Designing a minibinder for an Apilactobacillus methyltransferase

A tryptophan on a beta strand is the landmark of this site, which also takes in neighbouring strands, a helical stretch and loops. The target is methylated-DNA--[protein]-cysteine S-methyltransferase from Apilactobacillus, or possibly one domain of it.

Target sequence: MYNIDRNEKTFMEQLLWDKIEYNNIQLIITANDSGINFVNNPNCGISEIYDFFSNLAAEFKYGNEKTEEYKIQIREYLDGNRKYFDLPMNFIGNEFQKKVWSEITTIKYGDTIDLNDFANQFAESKSQVEEAILSNPLIILIPSHRITGVDYKNSLRNNSAFIKYLLNIEKE

Starting binder, a helical protein of 65 residues: MLTPEEKEAALINMFYAFLEELDEEGFDDPEAREILIEAAEMALAEMDEEDRKEMRKKLDEAKRR

Predicted starting complex, target first:
């Protein structure tokens, strides 16, 4: 699987990276020509990018000015001064994941929806929907924090403090 | 999911990519240089002890240029 994709379908374009610092929060982002495609967990190691992409041969280049708008808008959101993003986003995942992530983006700033109610919108099981939520590659931008009742305890994205922090930003 | 060996190889590859950018002709912006040095430090911090010692020397040399 990996070698076949790598040799024929995944000669990756250069993957731009950048770092966002806001107070005590550090985020690493990556993007390509189609848009931002990954935001790592706050204050995590840079290797988390490879865990997500499963691609050892990706060429990373510092984004510099090309990634500046992503950083500006994410900082504005974290500062409480932005409710909606106007950024190109590139969802990297299977078709079901993309369907779930797209539906998450329809949850408005400051609103929440319970996992049971959210999952009822899909033919797949609640467990499958939850797994797709937990695989969110674009935290903050795909606002999975707005879904309540998700069990983050055993997830690699186990950061319930950050989920609470994001929800607090969105309170009036 | 990466094995520990694959993760270590990826870290080393990222580290060398950061150093390569640091050495690029015309890359003089002090702020961008600082960001690349910090990225290299992040990669170093995740490496095994043996690799970290070796790569530390390379980073220290690159910082002196």

Every structure and outcome here comes from a predictive model, and no binding has been measured. Each variant is built on the best design so far, called the baseline, and compared with it. All edits are in the binder.

Variant 1. Q: E46, in the binder's second helix, rests against target G45 and S47, hydrogen bonding to S47 and to the backbone of I46 and S47. What follows from E to D at position 46? A: The edit is predicted to destabilize the complex and is dropped. Aspartate keeps a hydrogen bond to S47 but loses the backbone bonds and packing. Binder F18 also leaves target I46, and binder M42 leaves target Q26. The shorter side chain probably cannot carry its charge as far as the backbone.

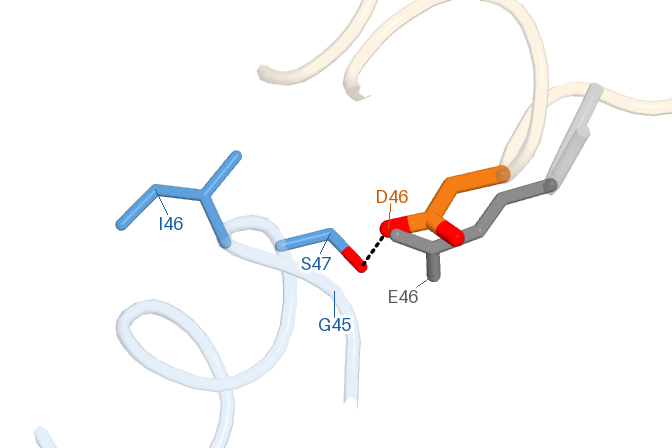
E to D at binder position 46 beside target G45, I46 and S47, with the old side chain gray, the new one orange and target residues blue. In every panel, a dashed line is a polar contact in that particular model; some don't hold up in repeat predictions, and the text doesn't count them.

Variant 2. Q: F18, in the binder's first helix, lies against target W17 and I46. How does F to S at position 18 fare? A: It is predicted to be severely damaging, and F18 stays. The model finds no reliable binding arrangement. A small, polar serine presumably leaves a gap where the ring covered two hydrophobic side chains.

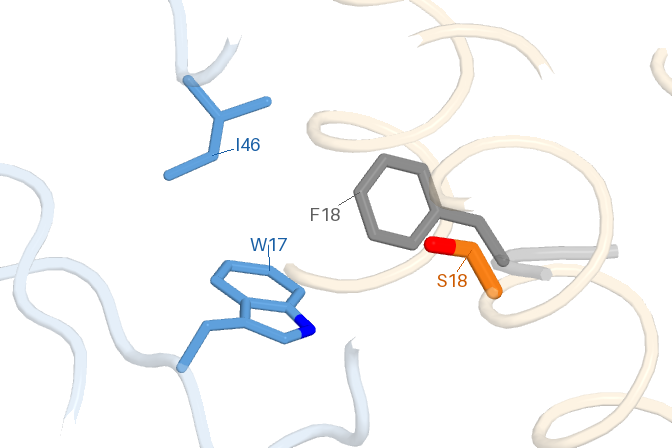
F to S at binder position 18, with target W17 and I46.

Variant 3. Q: Binder L11, also in the first helix, touches target S47. What does L to W at position 11 do? A: It is predicted to destabilize the complex and is set aside. Tryptophan meets target Y50 instead, and the binder shifts. Binder M14, F18 and F27 gain contacts with target L56, F60 and W17, respectively, while binder L2, K7 and M14 lose theirs with target Y50, S47 and I46. The bulky ring seems to force a less suitable fit.

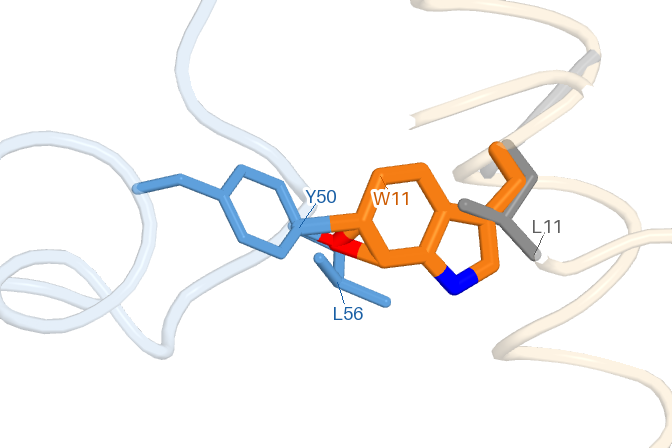
L to W at binder position 11, with target Y50 and L56 and the old binder superimposed on the new pose.

Variant 4. Q: E38, in the binder's second helix, forms a salt bridge with target K19 but also sits near the negative target E21. What comes of E to K at position 38? A: The reversal is predicted to be damaging, so the baseline stands. Lysine makes no lasting target contact. Pairing with K19 apparently matters more than escaping the nearby like charge.

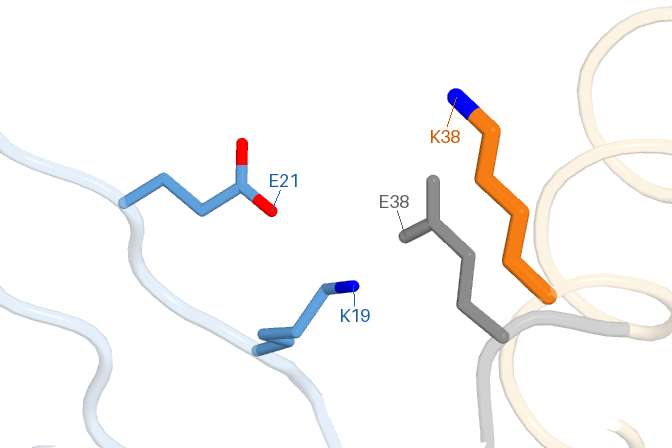
E to K at binder position 38, with target K19 and E21.

Variant 5. Q: In the binder's first helix, A10 touches target Y50, while E21 lies against target K61 and Y62, with a salt bridge to the former and a hydrogen bond to the latter's backbone. What happens with A to V at position 10 plus E to N at position 21? A: The pair is predicted to destabilize the complex greatly and is discarded. No dependable pose emerges. Valine may crowd Y50, and neutral asparagine cannot form the salt bridge, but their effects cannot be separated.

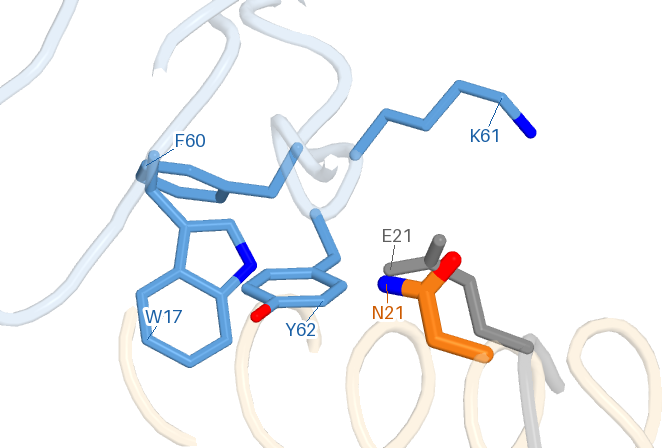
E to N at binder position 21, with target W17, F60, K61 and Y62.

Variant 6. Q: K7, early in the binder's first helix, leans on target S47. What is the effect of K to T at position 7? A: It is predicted to be tolerated, with essentially no change, and the baseline keeps lysine. Threonine only grazes S47, which suggests that this packing contributes little.

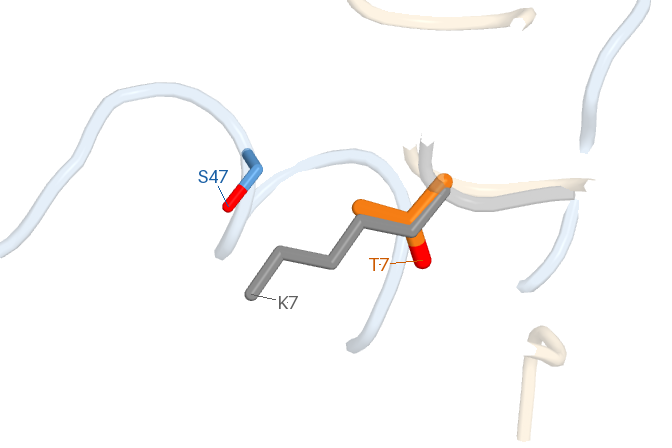
K to T at binder position 7, with target S47.

Variant 7. Q: E49, in the binder's third helix, has no regular contact with the target. How does E to P at position 49 turn out? A: It is predicted to be advantageous, and the variant becomes the baseline. Proline also stays clear of the target, so contacts do not explain the gain. Its ring might steady the binder's backbone near the start of the helix.

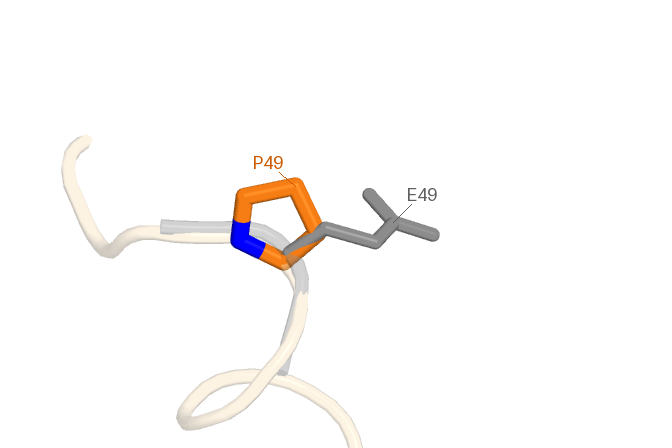
E to P at binder position 49, with no target residue close enough to draw.

Variant 8. Q: E20, in the binder's first helix, makes no lasting target contact. What does E to K at position 20 bring? A: The edit is predicted to be damaging and is left behind. Lysine finds no target partner either, so the contacts offer no explanation, although the binder's charge balance does change.

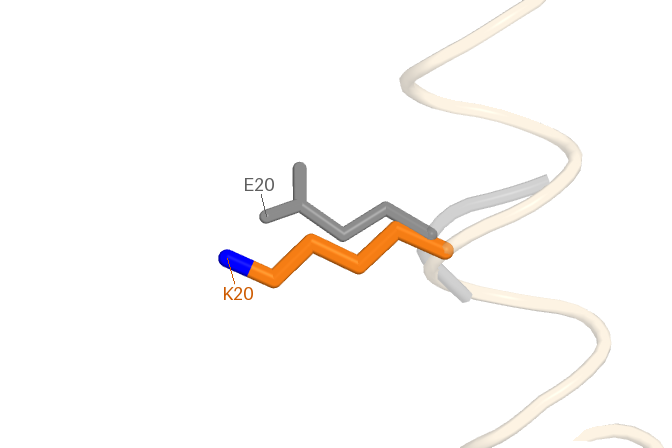
E to K at binder position 20, with no target residue within drawing range.

Variant 9. Q: Binder E46 touches target G45 and hydrogen bonds to target S47 and the I46 and S47 backbone. What about E to L at position 46? A: A large destabilization of the complex is predicted, and glutamate remains. The binder can no longer be placed with confidence. Leucine is similar in size but accepts no side-chain hydrogen bonds, probably leaving these polar groups unpartnered.

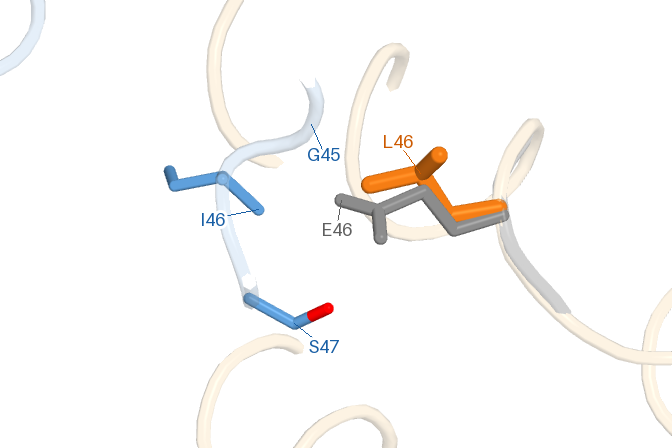
E to L at binder position 46, with target G45, I46 and S47 and the variant overlaid on the earlier pose.

Variant 10. Q: A32, in the binder's second helix, touches target Y62. What results from A to L at position 32? A: It is predicted to stabilize the complex and joins P49 in the baseline. Leucine still meets Y62, plausibly covering more of its ring. Binder L2 gains contact with target S54 and binder E46 with target S47, while binder E21 stops packing against Y62.

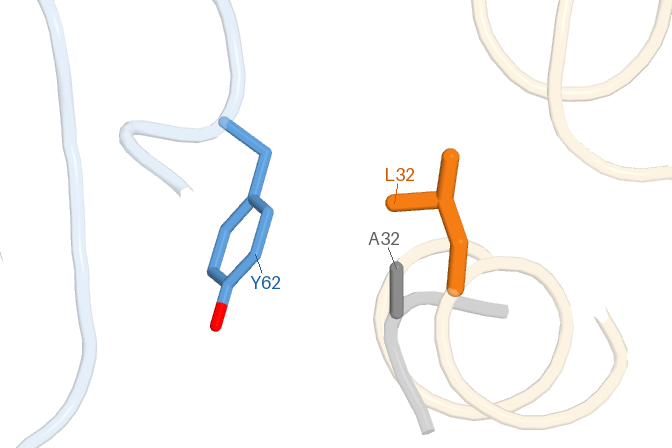
A to L at binder position 32, with target Y62.

Variant 11. Q: Binder E46 sits against target G45 and S47 with its hydrogen bonds in place. How does E to F at position 46 compare? A: It is predicted to be highly damaging and is not kept. The model settles on no trustworthy arrangement. An aromatic ring adds surface but cannot accept the bonds that the carboxylate appears to need here.

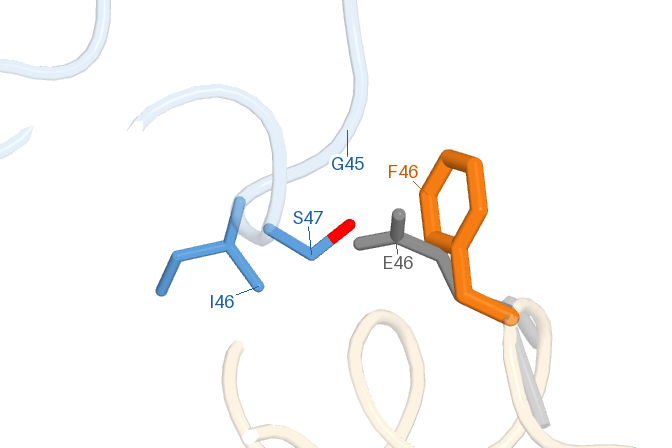
E to F at binder position 46, with target G45, I46 and S47 and the variant overlaid on the earlier pose.

Variant 12. Q: Binder E46 bonds to the backbone of target I46 and S47, and tyrosine has a hydroxyl capable of hydrogen bonding. What does E to Y at position 46 give? A: This edit is predicted to destabilize the complex sharply, leaving the baseline unchanged. The binder's placement is again uncertain. A neutral hydroxyl on a rigid ring likely matches neither the charge nor the geometry of glutamate.

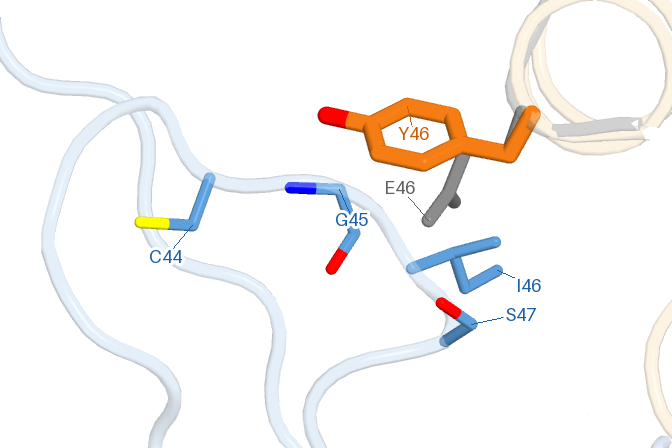
E to Y at binder position 46, with target C44, G45, I46 and S47 and the variant overlaid on the earlier pose.

Variant 13. Q: Binder L32 rests on target Y62, and binder E46 engages target G45, I46 and S47. What follows from L to V at position 32 with E to K at position 46? A: The combination is predicted to be severely damaging, and neither edit is retained. No convincing pose is found. Lysine donates hydrogen bonds instead of accepting them, which fits the other losses at position 46, but the shorter valine may also contribute.

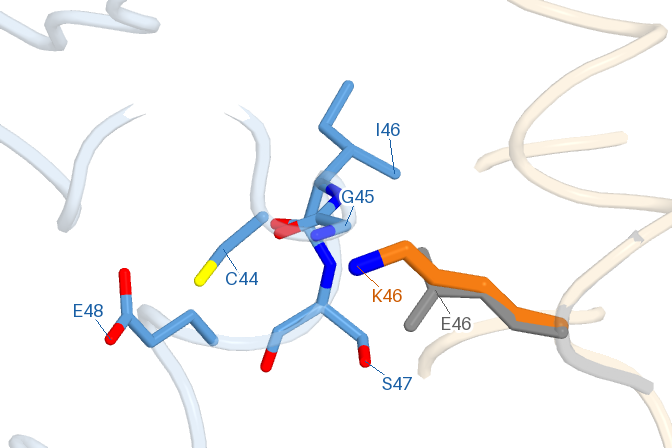
E to K at binder position 46, with target C44, G45, I46, S47 and E48 and the variant overlaid on the earlier pose.

Variant 14. Q: L2, in the binder's opening loop, touches target Y50 and S54, and binder E38 pairs with target K19. How do L to A at position 2 and E to L at position 38 fare together? A: They are predicted to destabilize the complex markedly and are dropped. The model cannot position the binder reliably. Reduced packing, the missing salt bridge or both could be responsible.

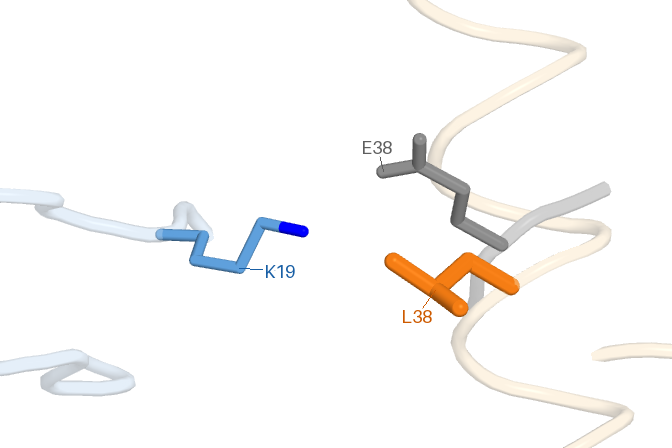
E to L at binder position 38, with target K19 and the variant overlaid on the earlier pose.

Variant 15. Q: Binder M1 makes a backbone hydrogen bond to target S54. What is the result of M to G at position 1? A: The edit is predicted to be strongly damaging, so methionine stays. Glycine keeps that bond, and binder L2 adds a backbone bond to target Y50. Farther along, however, binder E21 loses its packing on target K61 and its bond to the Y62 backbone, and binder E25 loses a salt bridge with K61. These losses may explain the outcome, though their link to the edit is unclear.

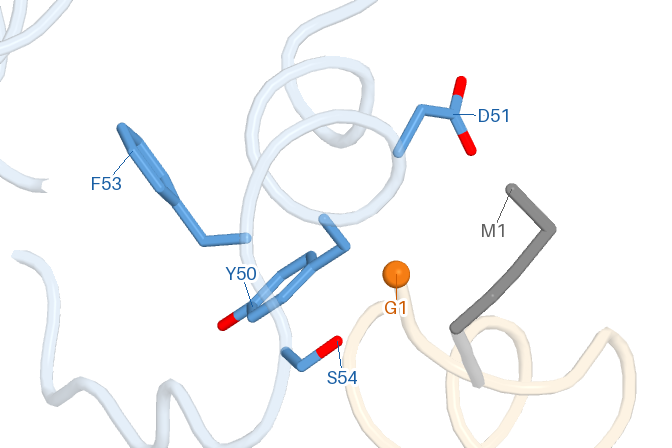
M to G at binder position 1, with target Y50, D51, F53 and S54.

Variant 16. Q: In the binder's first helix, E8 has no regular target contact and A17 just brushes target F60. What happens with E to D at position 8 and A to H at position 17? A: The pair is predicted to stabilize the complex and becomes the baseline. D8 stays away from the target, while H17 lies against target E59 and F60 and hydrogen bonds to the A58 backbone. Binder N13 gains bonds to the backbone of target L56 and A58, and binder L2 now touches L56. Histidine's polar ring plausibly suits this strand edge, but neither edit is tested alone.

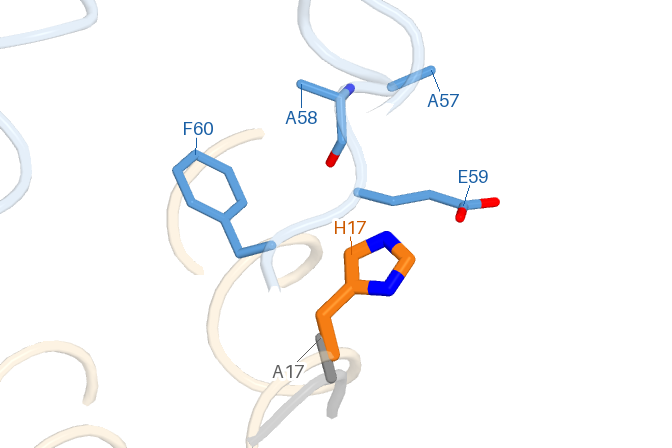
A to H at binder position 17, with target A57, A58, E59 and F60.

The best design overall is variant 16, which carries D8, H17, L32 and P49. Its interface is modelled with confidence, and it is predicted to form a far more stable complex than the starting binder.

Final sequence: MLTPEEKDAALINMFYHFLEELDEEGFDDPELREILIEAAEMALAEMDPEDRKEMRKKLDEAKRR

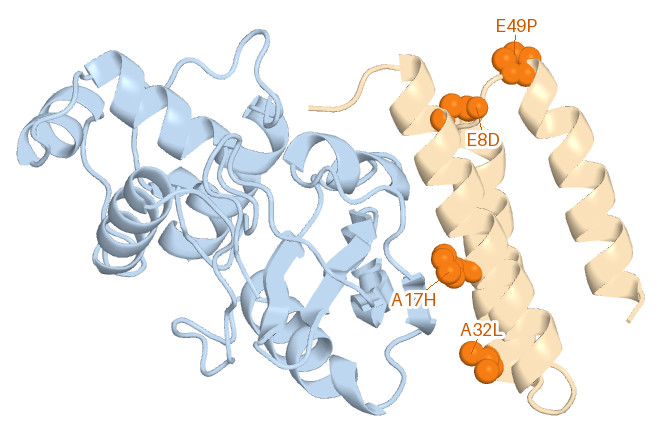
The final complex, with the target pale blue, the binder pale orange and side chains that differ from the start shown as orange spheres.

What does this target want from a binder? The predictions favor glutamate at binder position 46, apparently for the reach and charge to engage the backbone of target I46 and S47. They also favor hydrophobic cover: binder F18 on target W17 and I46, and binder L32 on target Y62. Binder M14, I35, A39 and M42 extend that patch, although none is edited here.

Around this core, the predictions favor an acid at binder position 38 facing target K19. The best design also pairs binder E21 and E25 with target K61, and uses binder N13 and H17 to bond to the target backbone at L56 and A58, though their individual worth is untested. Proline is favored at binder position 49, away from the interface.

The edits to avoid, on these predictions, are a shorter acid or a hydrophobic or aromatic side chain at binder position 46, serine at 18, tryptophan at 11, lysine at 20 or 38, and glycine at 1.